A minibinder for an SCP2 sterol-binding domain

Let's begin with the surface our binder covers: an exposed strand and the helices beside it, on an SCP2 sterol-binding domain-containing protein from Chloroflexota. The binder, 78 residues long, lays one of its own strands along that edge. All the structures and outcomes here are computed, and none is measured.

Here is the target: MSSDIDAKIRKLMANMPEAFNPDKAAGVDATIVYNLTGEGGSVWTSRIADGQCTVEEGETVENPTLKITMDAQDYVDMMAGRLDGMQAFMTGKIKVEGDIMLASRLMTFFS

And here is the starting binder: HETLDEIMERYLELAKKYVEKYKEVKGEDNISEVMIFPLLEIDKNGEERPVVVVQIDDEEFLFEDDDSYEKHLDELEN

Co-folded model of the target and the binder:
């Protein structure tokens, strides 16, 4: 089992609140579950509300606004710029359950 | 027997065609931003289906079946 993928994911999640652009998410009140599958994978719950973004490990809400499922290595590659986000969407690497309109905007909330 | 990839490509082409029609009707100078998002949606039955979401400024248009283009075009022109 690769702890390298796990370590990278933990760093990405810890940095998510800092990458968040509150101007892009005005009026958003949502919970997002990131279901990162495969080797080194883990589950995370984020809350975006009141211009703030928080992240905690685990699936901590029963009825999230949105659940995103993606292979853990693919997620790491996408955040690092090695996997193009549009290509990931087109090849089915990103699966979405819930508010798909929010999913289409989500990437715009982060820089 | 059509694959998910083939359906996605068809919806993407229809989405692009709609954007061009939108520009013809609303005027290209009146549009600041266009984004097109192909997605695999997991429905309430747990089945994956392709969809395309088009964002034109503050408006969003869902392409989820073969009728979506004509529906959006009717709303745009009427």
């Amino acid at each position: 089992m690769s702890s390298d993928i796990d370590a990278k994911i933990r760093k990405l999640m810890a940095n998510m609140p800092e990458a968040f652009n509150p101007d892009k998410a005005a009026g958003v009140d949502a919970t997002i579950v990131y279901n990162l599958t495969g080797e080194g994978g883990s589950v995370w719950t984020s809350r975006i509300a009141d211009g703030q973004c928080t992240v905690e490990e685990g699936e901590t809400v029963e009825n999230p606004t949105l659940k995103i499922t993606m292979d853990a290595q693919d997620y790491v590659d996408m955040m690092a710029g090695r996997l193009d986000g549009m290509q990931a969407f087109m090849t089915g690497k990103i699966k979405v359950e819930g508010d798909i309109m929010l999913a289409s905007r989500l990437m715009t909330f982060f820089s | 027997h059509e694959t998910l990839d083939e359906i996605m490509e068809r919806y993407l082409e229809l989405a692009k065609k709609y954007v061009e029609k939108y520009k013809e009707v609303k005027g290209e100078d009146n549009i600041s931003e266009v984004m097109i998002f192909p997605l695999l949606e997991i429905d309430k039955n747990g089945e994956e289906r392709p969809v395309v979401v088009v964002q034109i400024d503050d408006e969003e248009f869902l392409f989820e079946d073969d009728d979506s283009y004509e529906k959006h075009l009717d709303e745009l022109e009427n």

Each design makes replacements in the running best, which at first is this starting binder.

We start with L39K/E41Q, and the variant's predicted affinity falls sharply. Binder L39 rests against target F89, and E41 against target I100, but the variant cannot be placed reliably. A charge on a hydrophobic patch is a plausible cause, though the two replacements are not separated.

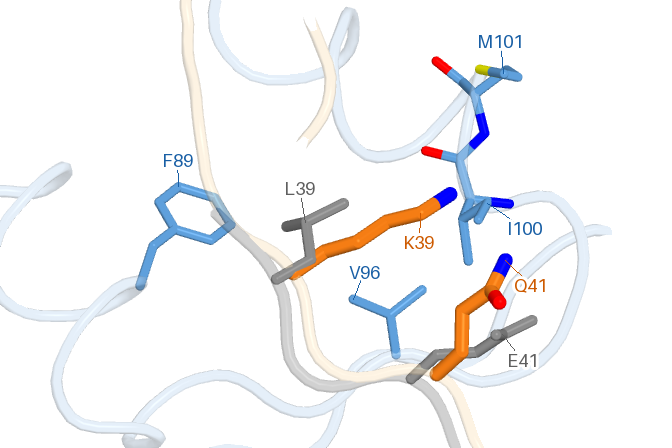
L39K/E41Q laid onto the earlier pose, with old side chains gray, new ones orange, and target F89, V96, I100 and M101 blue. Each close-up shows one of several predicted models, with close polar atoms joined by dashes; the description keeps to bonds found in a majority of the models.

Next is E41L/V53I, which the model says greatly strengthens the interface. Leucine meets target I100 as glutamate did, but without the charge. Isoleucine keeps valine's contacts with target M101 and S104 and also reaches I100, so together they probably bury that residue better. Elsewhere, binder D5 gains a salt bridge to target K93 and binder M8 meets target F89, while binder L39 shifts from F89 to target I94. Both replacements carry forward.

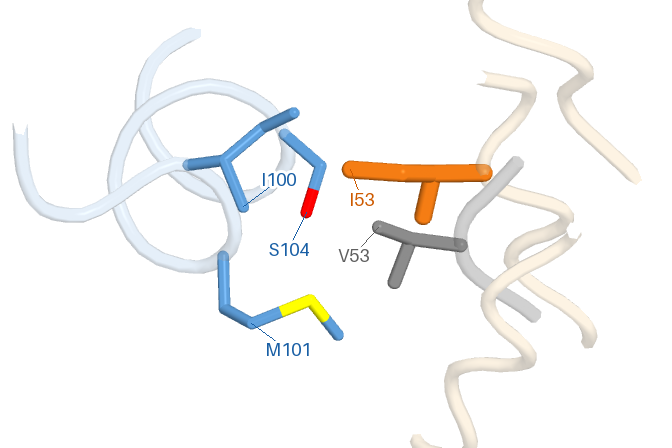
V53I beside target I100, M101 and S104.

For L41F/E48P, the computed binding call is a large loss. In the running best, L41 touches target I100 and E48 forms a salt bridge with target K95; the variant has no dependable pose. Proline removes that charge and suits strands poorly, and the ring at 41 may be too bulky.

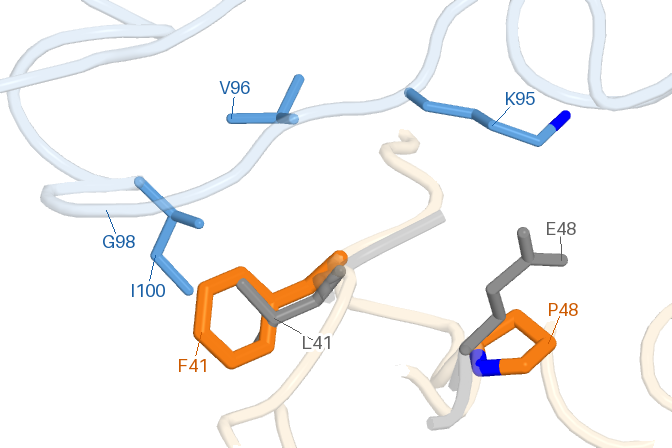
L41F/E48P near target K95, V96, G98 and I100.

As a variant of the running best, H1D/L41K/E77L is predicted to be a much weaker binder. Its placement is uncertain. Neither H1 nor E77 of the binder has a lasting target contact, so suspicion falls on the lysine, which would put a charge beside target I100.

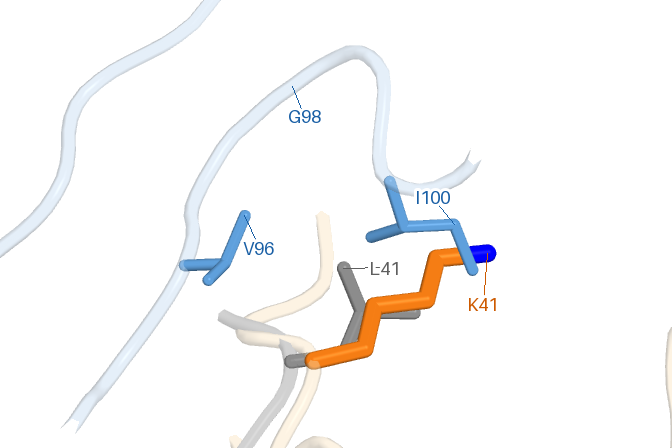
L41K near target V96, G98 and I100.

With E48K/I53L, the modelled binder falls far short of the running best. No clear pose emerges, so we reason from the old contacts. Lysine would turn attraction to target K95 into repulsion, and leucine may fit target I100, M101 and S104 less well than the strand-favoring isoleucine.

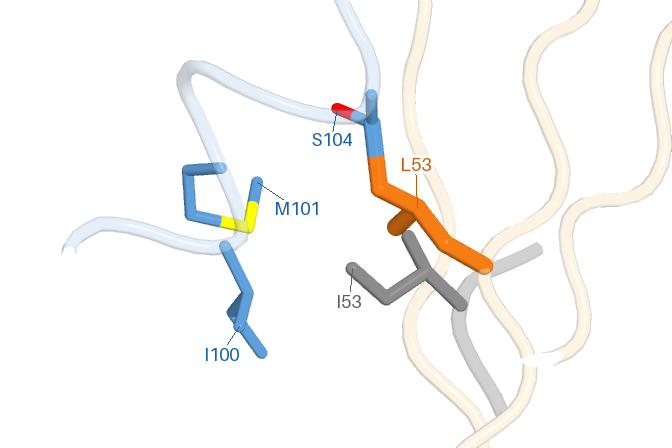
I53L beside target I100, M101 and S104.

L39F/I42W seems to diminish predicted affinity greatly. Binder L39 sits against target I94, V96 and I100, while I42 lies along target K95 to E97 and shares a backbone hydrogen bond with V96. The variant has no settled position, and either larger ring might crowd the paired strands.

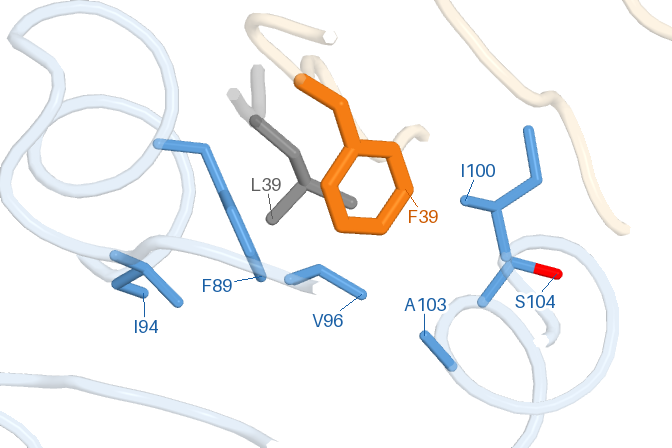
L39F among target F89, I94, V96, I100, A103 and S104.

Now K16R/I53N/E60T, whose predicted affinity drops steeply. Asparagine at 53 keeps target S104 but gives up I100 and M101. Threonine at 60 also leaves M101, and arginine only grazes target M86, where lysine had packed. Lost hydrophobic cover is a likely explanation, even though binder L62 picks up M101.

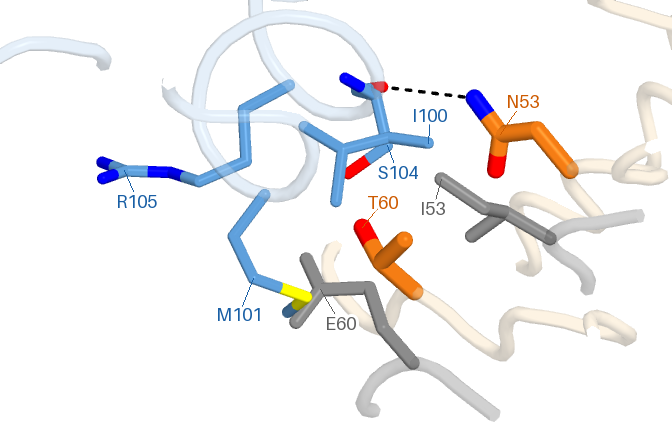
I53N/E60T near target I100, M101, S104 and R105.

For L39F/E60Q, the model says the interface strengthens. Phenylalanine keeps target I94, V96 and I100 and adds A103. Where glutamate simply leaned on target M101, glutamine also hydrogen-bonds to its backbone and to target S104, and touches R105. Binder Q55 regains a hydrogen bond to S104 too. This becomes the running best, and since it contains L39F, the earlier loss with L39F/I42W probably comes from the tryptophan.

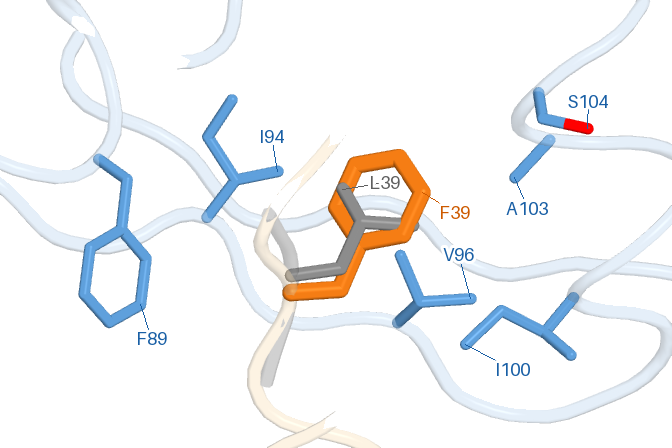
L39F with target F89, I94, V96, I100, A103 and S104.

The predicted binding call for L41P/I42L is a heavy loss. These binder positions cover target I100 and the strand around V96, and the variant cannot be docked with confidence. Proline lacks a backbone NH and may distort the strand next to the pairing at 42, though the leucine could contribute.

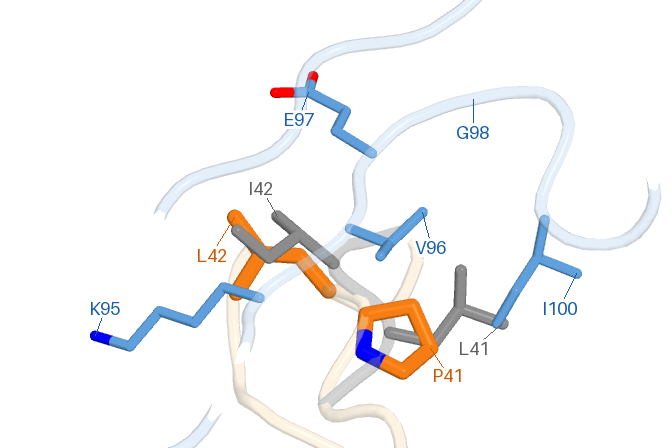
L41P/I42L laid onto the earlier pose, by target K95, V96, E97 and I100.

F37H/F39Q/Q55T is expected to bind much more weakly than the running best. Binder F37 and Q55 both meet target S104, and F39 occupies the hydrophobic patch around target I94 and V96. We get no trustworthy pose, but making both phenylalanines polar plausibly removes important packing.

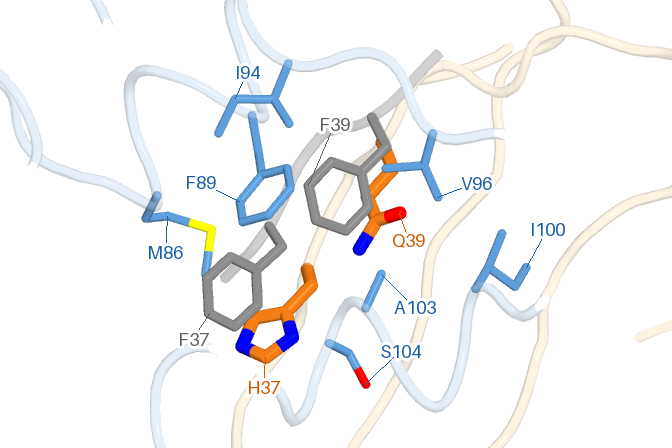
F37H/F39Q near target M86, F89, I94, V96 and S104.

With V19I/M35R/Q55M, the modelled binder outperforms the running best. Methionine at 55 trades a hydrogen bond to target S104 for packing against S104 and R105, which suits a long, flexible side chain. Position 35 skims target T108 before and after, now brushing M107 too, and 19 makes no steady contact either way. That points to 55 without proving it, and all three carry forward.

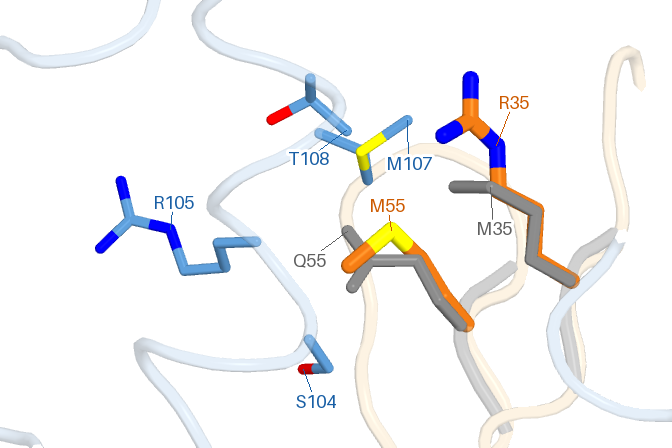
M35R/Q55M beside target S104, R105, M107 and T108.

L40Q/I42S appears to cut computed affinity severely. Binder L40 and I42 make backbone hydrogen bonds to the target strand, and both side chains lie against target K95. The variant's pose is unresolved. Polar residues could still make those bonds, so the hydrophobic side chains probably help hold the pairing together.

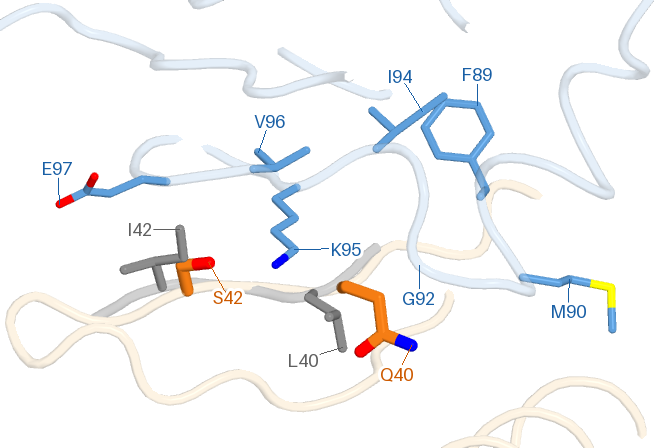
L40Q/I42S along target I94, K95, V96 and E97.

The L12A/M55Y/L62I variant's predicted affinity decreases greatly. Alanine still touches target M86, tyrosine hydrogen-bonds to target S104 but lets go of R105, and position 62 moves from target I100 to M101. Binder Q60 also loses its bond to the M101 backbone and its contact with R105, perhaps displaced by the tyrosine.

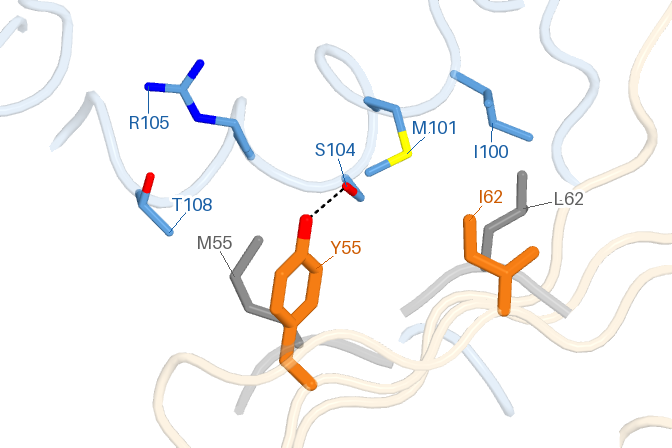
M55Y/L62I near target I100, M101, S104 and R105.

Turning to D5N/F39I, the model says the interface is much weakened. Asparagine gives up the salt bridge to target K93. Isoleucine keeps target V96 and meets F89, but loses I94, A103 and S104, and binder L40 loses its backbone bond to I94. The missing charge, the smaller side chain or both could be responsible.

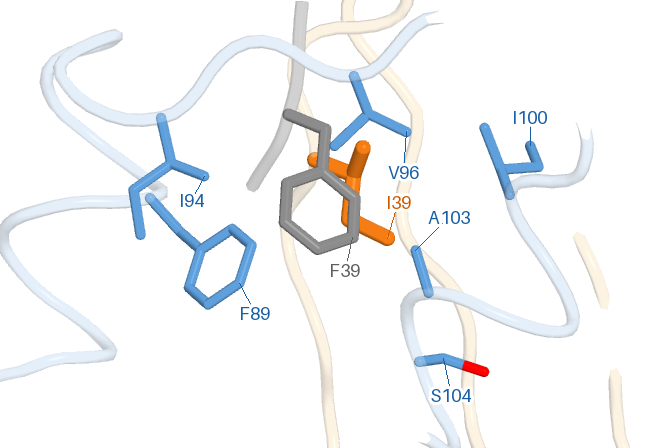
F39I among target F89, I94, V96, A103 and S104.

For F37P/L41Y, the computed call is a large loss in binding. Proline still touches target S104, and tyrosine keeps target I100 while adding V96, so their own contacts don't explain it. However, binder I36 and P38 come away from target M86, and E48 stops packing against target K95, suggesting a distorted strand.

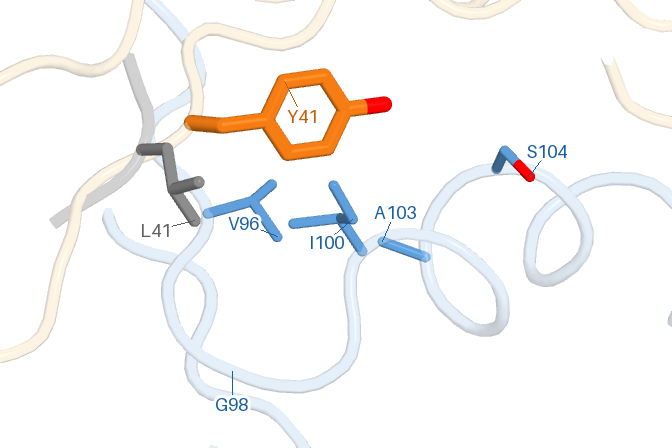
L41Y near target V96, G98, I100, A103 and S104.

Compared with the running best, F37N/F39I/I42N is a far weaker binder in the prediction. The original side chains cover the target from its strand at I94 to its helix at S104, and the variant finds no convincing placement. All three replacements shed hydrophobic surface, a likely cost that we cannot divide among them.

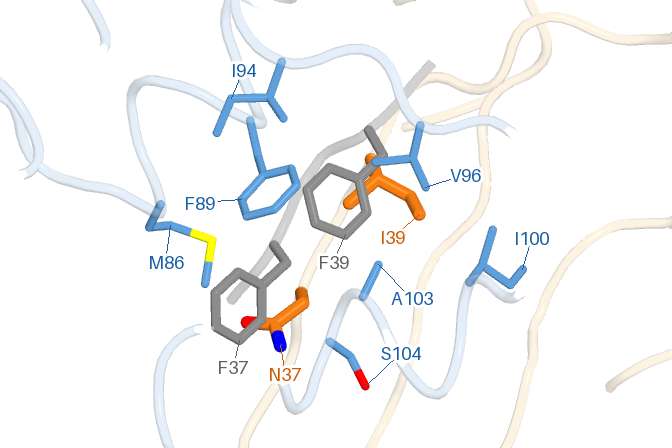
F37N/F39I near target M86, F89, I94, V96 and S104.

With L12S/I53E, the modelled binder underperforms the running best by a wide margin. Serine hardly reaches target M86, which leucine covered. Glutamate gains a hydrogen bond to target S104 but abandons I100 and M101. As with asparagine at 53, a polar side chain seems a poor substitute for that hydrophobic packing.

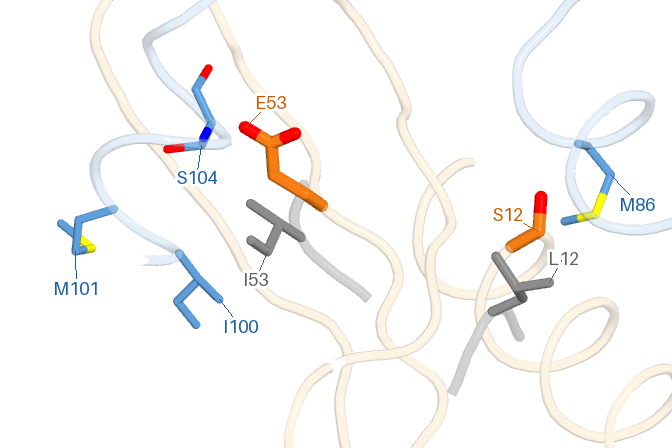
L12S/I53E with target M86, I100, M101 and S104.

P38L/L40K seems to lower predicted affinity a great deal. Proline nestles against target G85, M86 and F89, whereas leucine meets M90 and bonds to the F89 backbone. Lysine preserves the strand pairing but loses contact with target K93. Binder D5 loses its salt bridge to K93, and M8 its contact with F89. A shifted fit at 38, or repulsion from the target's lysines, could explain this.

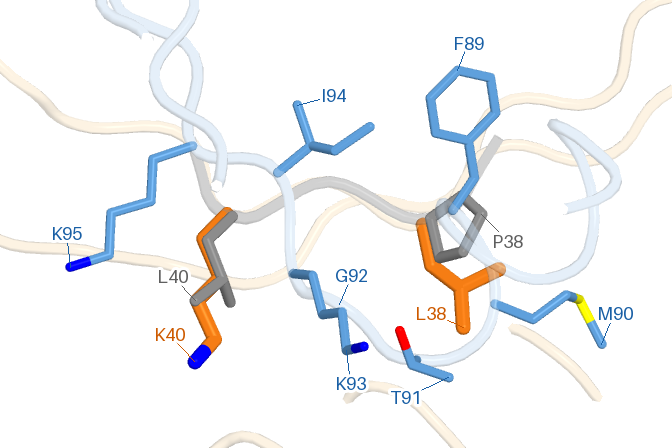
P38L/L40K beside target F89, M90, K93, I94 and K95.

The best design overall, then, combines E41L/V53I, L39F/E60Q and V19I/M35R/Q55M. It is predicted to bind far better than the start, with a confidently modelled interface.

Its sequence is: HETLDEIMERYLELAKKYIEKYKEVKGEDNISEVRIFPFLLIDKNGEERPVVIVMIDDEQFLFEDDDSYEKHLDELEN

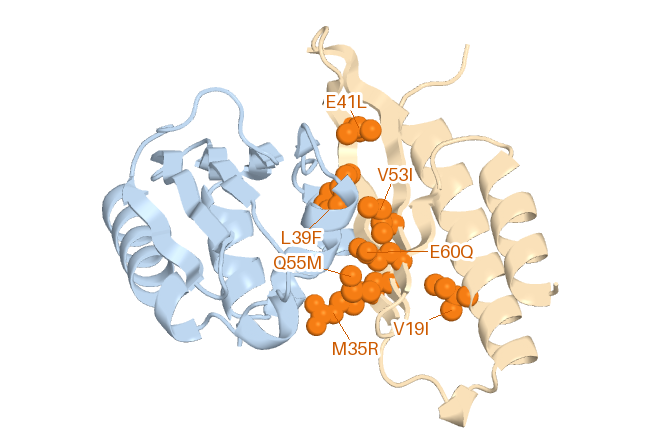
The final complex, target pale blue and binder pale orange, with side chains that differ from the start as orange spheres.

So what does this target want? The predictions favor a binder strand that pairs with target I94 and V96 through the backbone of L40 and I42, with hydrophobic side chains lying along target K95. They favor phenylalanine at binder 39, reaching toward target A103, with F37 and P38 kept beside it and binder M8 and L12 covering target F89 and M86. Around target I100, they favor medium-sized aliphatic residues: binder L41, I53 and L62. At the edges, they favor binder M55 and the hydrogen-bonding Q60 against target S104 and R105, and the acids D5 and E48 opposite target K93 and K95.

The predictions disfavor polar or charged replacements in the hydrophobic center, new prolines in the strands, aromatic rings at binder 41, 42 or 55, and positive charges facing the target's lysines. Because every design changes several residues at once, each of these preferences remains an inference.